# A minibinder against a mussel fibrinogen-domain protein

A loop tryptophan sits beside a strand rich in hydrophobic residues in the fibrinogen C-terminal domain-containing protein of Mytilus galloprovincialis. This site is the target of a 63-residue minibinder. Every structure here is computed, and every effect on binding is a prediction, not a measurement.

Target: MWNEIPAFYPHIGRRFHLRSRFIDNWGKVKLVKLELFKSNKRVMWLTFNGKNTNSMNWFDKNNLVDSSFNDLAPCSTFNFFSIDGHVIKNSLGRRFFINRSYHGCAQDYGWFVIADTYRYCSWEKRGPEPVFIYTRNQSSRNYNQDANTAETMVISVLMDI

Starting binder: VEVEEFLINSFSSFLALFRDVIREFAREADDDDRRRRRRALLRISLTPDRNRRLRVRVEFRPR

The binder's second strand pairs with the target's last strand, making backbone hydrogen bonds to target M153, I155, V157, M159 and I161. The binder's helix lies alongside, with F18 and I22 against the tryptophan, target W26. Each variant mutates the working design, the best binder so far, and replaces it only if predicted to bind better.

## The interface margin and the paired strand

The first variant combines F6Y, in the first strand, with E24K, in the helix. Binder F6 has no steady contact with the target, and E24 only grazes target F22. The predicted outcome is a gain in binding, and both mutations enter the working design. Neither new side chain holds a contact, and binder R27 leaves target F22, so the contacts do not explain the gain.

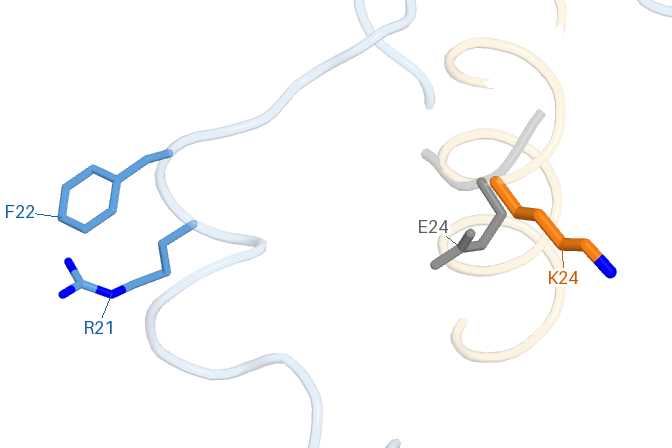
E24K near target R21 and F22, with the old side chain in gray, the new one in orange and target residues in blue. Dashes in these pictures mark polar contacts in a single prediction; the discussion ignores those that don't recur across predictions.

Next come L42A, R43Y, P48N and R53L. In the paired strand, binder L42 bonds through its backbone to target V157, R43 rests on target V154, and P48 lies against target P130 and F132. Binder R53, in the third strand, has no lasting contact. Following these mutations, predicted binding is sharply reduced. The complex cannot be placed with confidence, so there are no new contacts to read, and no one mutation can be blamed.

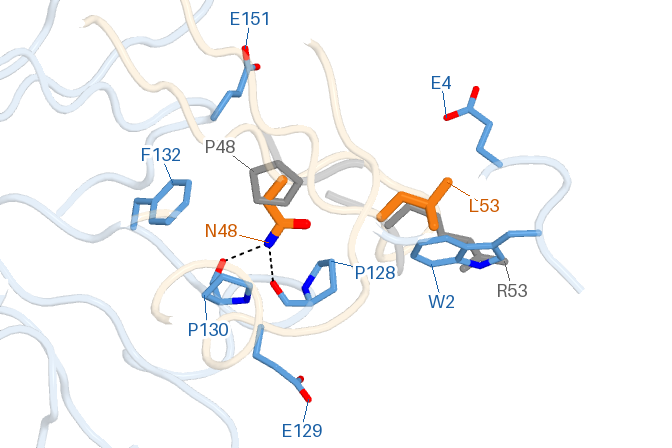
P48N and R53L, with target residues including P128, E129, P130 and F132.

D20S and L42Y alter a helix residue that brushes target Y9 and F16, and the strand residue paired with target V157. Computed affinity stands below that of the working design. Binder S20 makes no steady contact, while Y42 keeps the backbone bond and reaches target M159. The pose shifts, perhaps to accommodate the ring, though D20S may contribute.

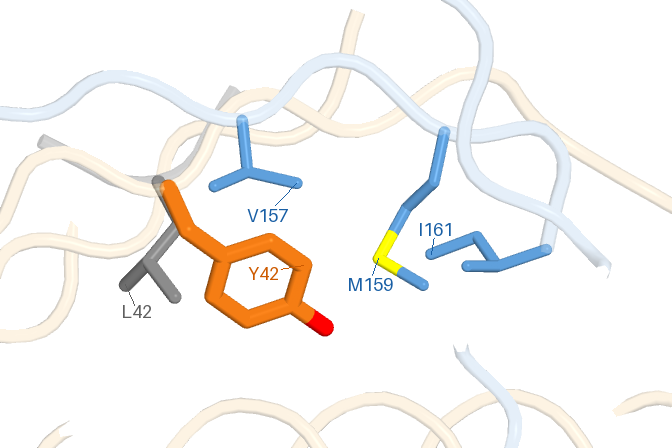
L42Y with target V157, M159 and I161.

## The hydrophobic face under the helix

F11V is paired with R53Y. Binder F11, early in the helix, nestles among target R95, F96, I114, P130 and M153, while R53 is free of the target. In the modelled complex, this variant is strongly affinity-reducing. Binder V11 touches target R95, D116 and P130 but loses F96, I114 and M153. Binder F25 settles on target M159, and Y53 finds no partner. Valine is probably too short for this pocket, although its effect is not isolated.

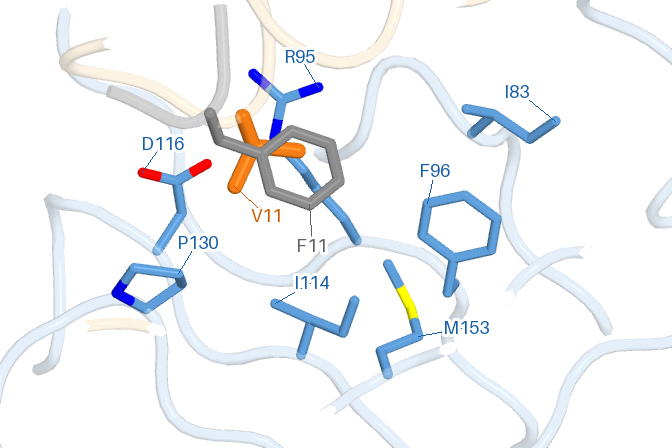
F11V with target residues including R95, F96, I114, D116, P130 and M153.

F18L and I44W both lie near target I155: binder F18 presses on it and on target W26, and I44 pairs with its backbone. Basically, the two push predicted binding far downward. Binder L18 keeps the same partners, W44 adds packing on target I155 and V157, and L42 gains target V157 and M159. More contact need not mean a better fit: tryptophan may crowd the interface, or leucine may fill less space than the ring it replaces.

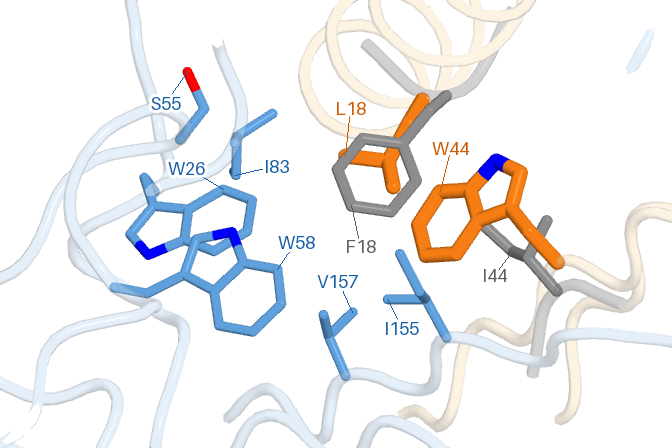
F18L and I44W with target residues including W26, W58, I155 and V157.

L46I changes a strand residue that touches target F132 and M153 and bonds to the M153 backbone. The outcome is no real change in predicted binding, and the working design keeps leucine. Isoleucine retains both interactions with target M153 but loses F132, which suggests that this last contact is dispensable.

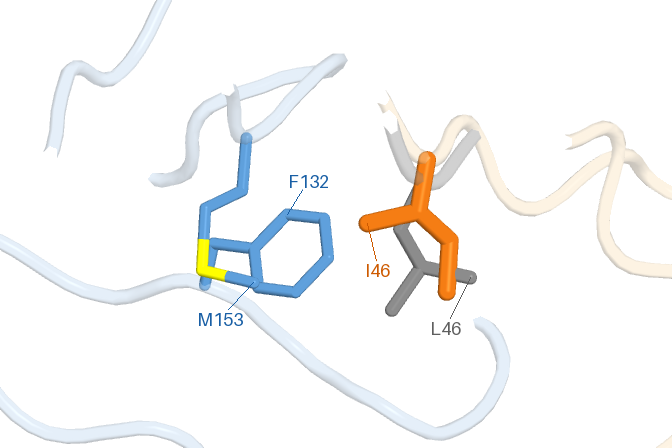
L46I with target F132 and M153.

R23T and F25W fall later in the helix, where binder R23 leans on target S20 and F25 skims target M159. Following the pair, modelled binding is essentially unaltered. Binder T23 lightly meets target F22 and N25, and W25 lies across target V157 and M159. The added hydrophobic cover seems to bring little, unless the two effects cancel.

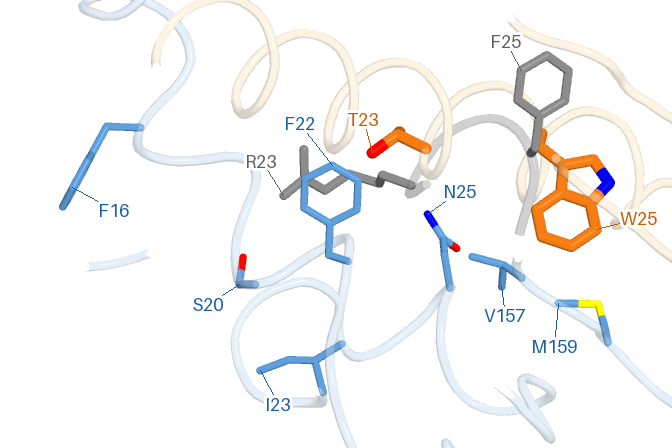
R23T and F25W with target residues including S20, F22, N25, V157 and M159.

## Along the strand pairing and across to the helix

R38Q and L42E replace residues whose backbones bond to target I161 and V157, respectively. Predicted affinity stands far below that of the working design, and no reliable pose emerges. Glutamate would bring a charge close to target V157 and M159, where losing its surrounding water could be costly, but R38Q cannot be ruled out.

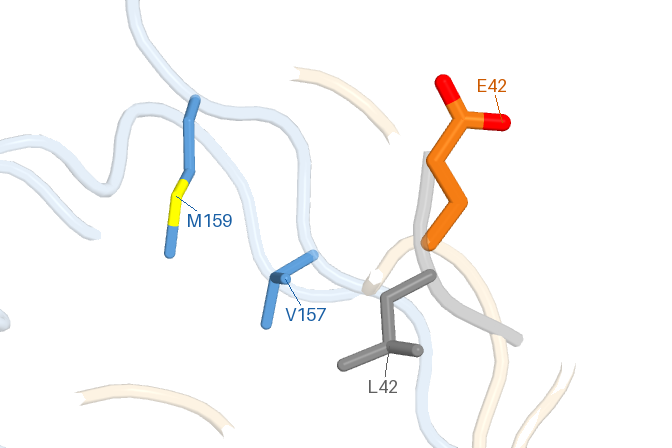
L42E with target V157 and M159.

R43A, on its own, shortens the side chain resting on target V154. For the computed complex, this is a strongly affinity-reducing change. Alanine makes only glancing contact with target V154, I155 and S156. The pose shifts, bringing binder L42 onto target V157 and S45 onto target V154. Alanine has neither reach nor a polar group, so it may offer too little to steady the pairing.

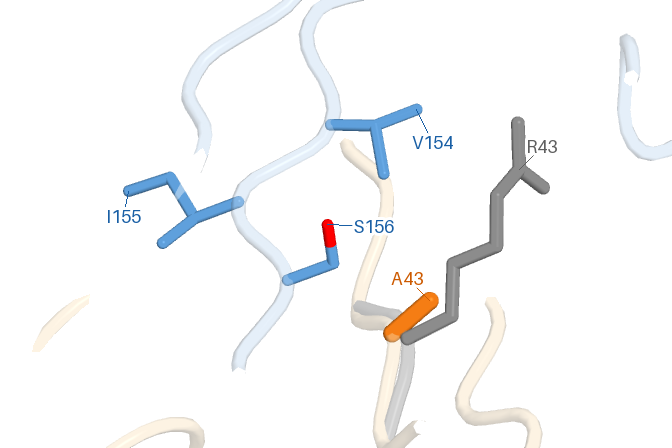
R43A with target V154, I155 and S156, the old binder laid onto the new pose.

The next variant carries L7P, F18Y, F25N and R52K. Binder L7 touches target E4, F18 sits on target W26 and I155, F25 grazes target M159, and R52 forms a salt bridge with target E129. Basically, the set pushes expected binding downward. Binder Y18 leaves target W26, hydrogen bonds to target W58 and the S55 backbone, and packs against target S55, I83 and I155. Binder P7 loses its contact, N25 meets target F22, and K52 gives up the salt bridge.

The pose shifts, adding contacts from binder R43 and F60 but parting F11, F14 and I22 from target M153, I155 and V157, respectively. The new hydroxyl may draw the helix off its hydrophobic seat, though proline could also disrupt the first strand.

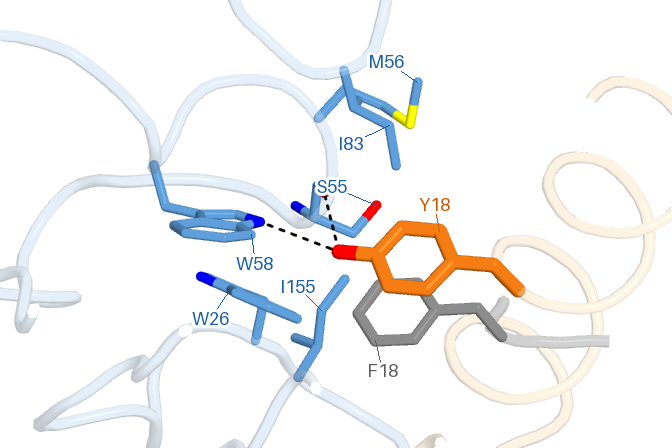
F18Y with target W26, S55, M56, W58, I83 and I155, the old binder laid onto the new pose.

I44F and R52G change the residue paired with target I155 and the one salt-bridged to target E129. The outcome is a predicted gain in binding, and both are carried forward. Binder F44 keeps the backbone bond, while G52 scarcely reaches target E129. In a shifted pose, binder F25 gains target M159 and I161, and L41 gains target L158; binder F14 leaves target M153, and L46 leaves target F132. Phenylalanine may reseat the binder where the larger tryptophan did not fit, or glycine may ease the chain into the third strand.

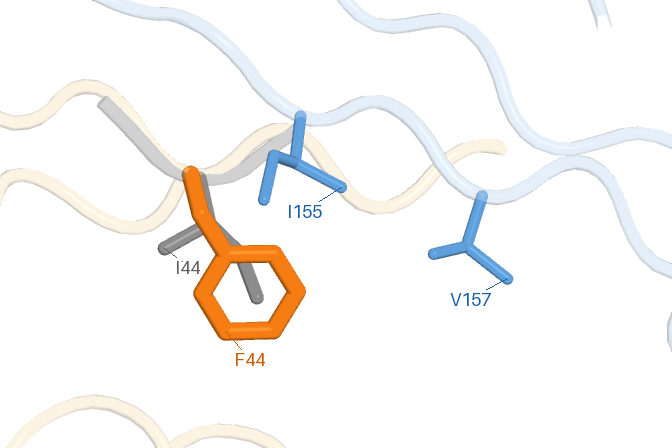
I44F with target I155 and V157.

R38H and R43Y replace the arginines at target I161 and V154. Following these mutations, predicted binding is about the same, and neither is kept. Binder H38 preserves the backbone bond and packs on target I161, while Y43 lies against target S156. Neither position appears to require arginine in this design.

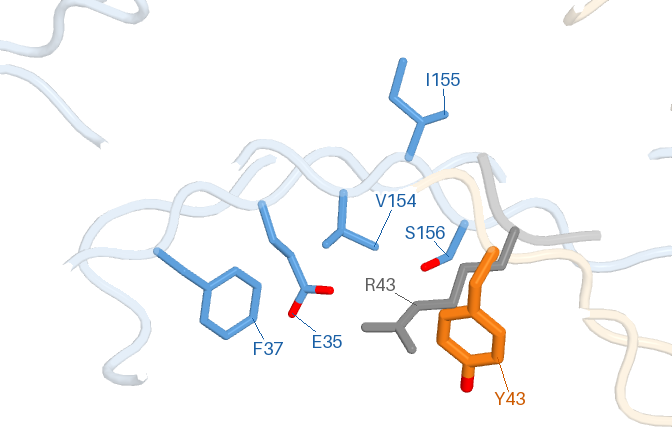
R43Y with target E35, F37, V154, I155 and S156.

## The helix contacts and the ends of the paired strand

R23A trims a helix residue that now rests on target I23. Computed affinity stands above that of the working design, which takes on the alanine. Binder A23 only brushes target N25, but I22 gains target M159 and A26 gains target K28, while F25 releases target M159 and I161. A small, helix-favoring residue may let this stretch settle better. Since threonine brought no gain alongside F25W, removing the charge may not be the whole reason.

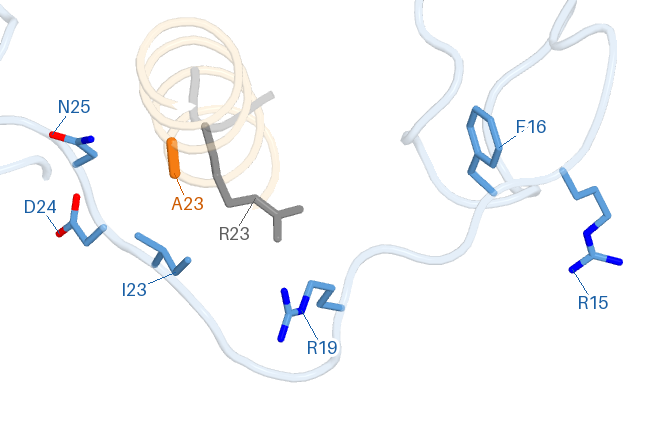
R23A with target R15, F16, R19, I23, D24 and N25.

F14L, F25D, L46F and L54F come together. Binder F14 covers target I155, F25 has no steady partner, L46 pairs with and packs on target M153, and L54 touches target P130. In the modelled complex, the variant is strongly affinity-reducing. Binder L14 moves to target I83, D25 grazes target M159, F46 extends to target I155, and F54 stays on target P130.

The pose shifts and new contacts form elsewhere, but binder F11 loses target P130, R19 loses target S55, and S12 no longer hydrogen bonds to target R95. The redistributed bulk may unseat the start of the helix, and aspartate is an unlikely match for methionine.

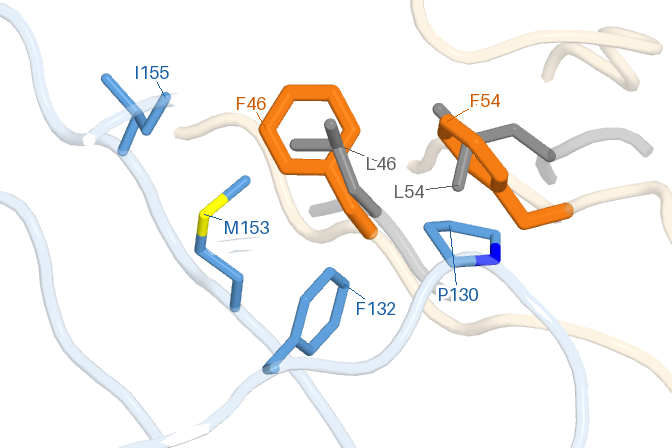
L46F and L54F with target P130, F132, M153 and I155.

L15I and A23G alter helix residues that lie on target I83 and just reach target N25, respectively. Basically, they push predicted binding nowhere, and the working design stays. Binder I15 adds target M56 to I83, G23 still skims target N25, and I22 loses target M159. Small gains and losses may balance, or both substitutions may simply be tolerated.

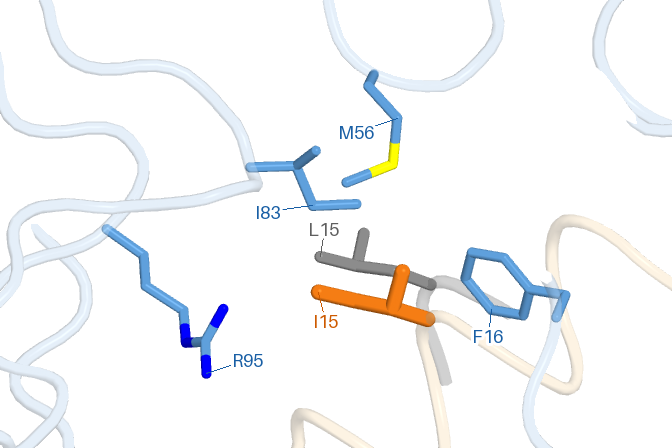
L15I with target F16, M56, I83 and R95.

Another variant joins F11M, S13E, R43S and S45T. Binder F11 fills its pocket among target R95, F96, I114, P130 and M153, and S13 has no steady contact. Binder R43 rests on target V154, and S45 lightly touches target T152, M153 and V154. The predicted outcome is a gain in binding, and all four join the working design.

Binder M11 packs on target F96, I114, D116 and P130, while E13 stays free. Binder S43 hydrogen bonds to target S156, and T45 takes over target V154. Binder L15 and F18 gain target M56 and W58, respectively, and T47 loses its bond to target T152. Methionine plausibly supplies the reach that valine lacked, and serine the hydroxyl that alanine lacked, but the credit cannot be divided.

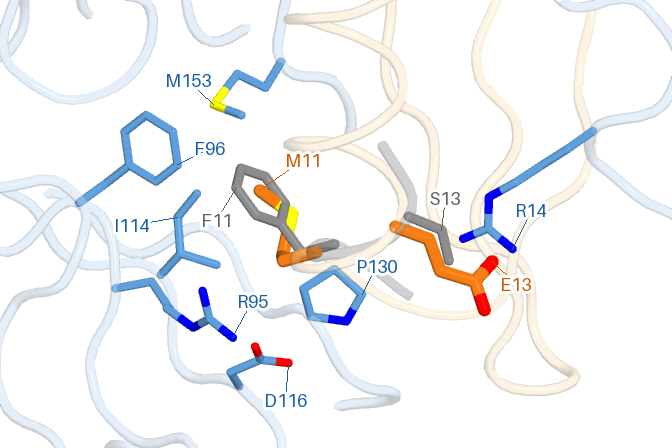
F11M and S13E with target residues including R95, F96, I114, D116 and P130.

R19K and R39G replace a helix residue touching target S55 and a strand residue that packs on target L158 and forms a salt bridge with target D160, despite the like charge of nearby target K30. Following the pair, predicted binding is reduced, and both are set aside. Binder K19 moves to target M56, and G39 only skims target M159, D160 and I161. As the pose shifts, binder F18 gains target S55, but I22 loses target M159, and A26 and A29 lose target K28. Glycine probably loosens this end of the strand, though R19K may share the cost.

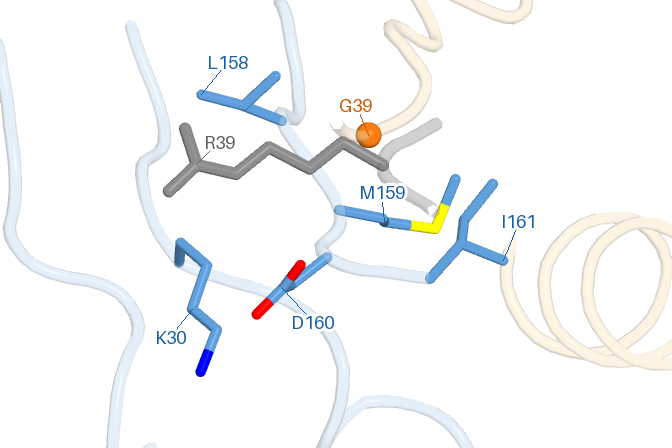
R39G with target K30, L158, M159, D160 and I161.

## What the target wants from a binder

The best design carries F6Y, F11M, S13E, R23A, E24K, R43S, I44F, S45T and R52G. Its modelled interface is confident, and it is predicted to bind far better than the starting binder.

Final binder: VEVEEYLINSMSEFLALFRDVIAKFAREADDDDRRRRRRALLSFTLTPDRNGRLRVRVEFRPR

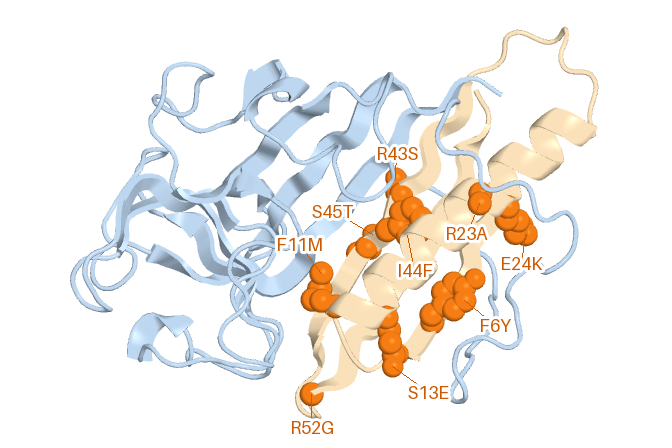
The final complex, with the target in pale blue, the binder in pale orange and side chains that differ from the start as orange spheres.

The predictions favor a strand paired with target M153 to I161 through the backbones of binder positions 38, 40, 42, 44 and 46. Along it, they favor arginine at 39 for target L158 and D160, leucine at 42, phenylalanine at 44, and leucine or isoleucine at 46. Serine at 43 with threonine at 45 suits target S156 and V154, and arginine or tyrosine also serves at 43.

On the helix, the predictions favor a long hydrophobic side chain at 11 for target F96, I114 and P130, with S12 bonded to target R95. Binder F14, F18 and I22 cover the patch formed by target W26, I155 and V157, leucine or isoleucine at 15 meets target I83, and position 23 does best small.

The clearest thing to avoid is alanine at 43. Valine at 11, leucine or tyrosine at 18, glycine at 39, tryptophan at 44 and every replacement tried at 42 also accompany weaker predicted binding, although always alongside other mutations.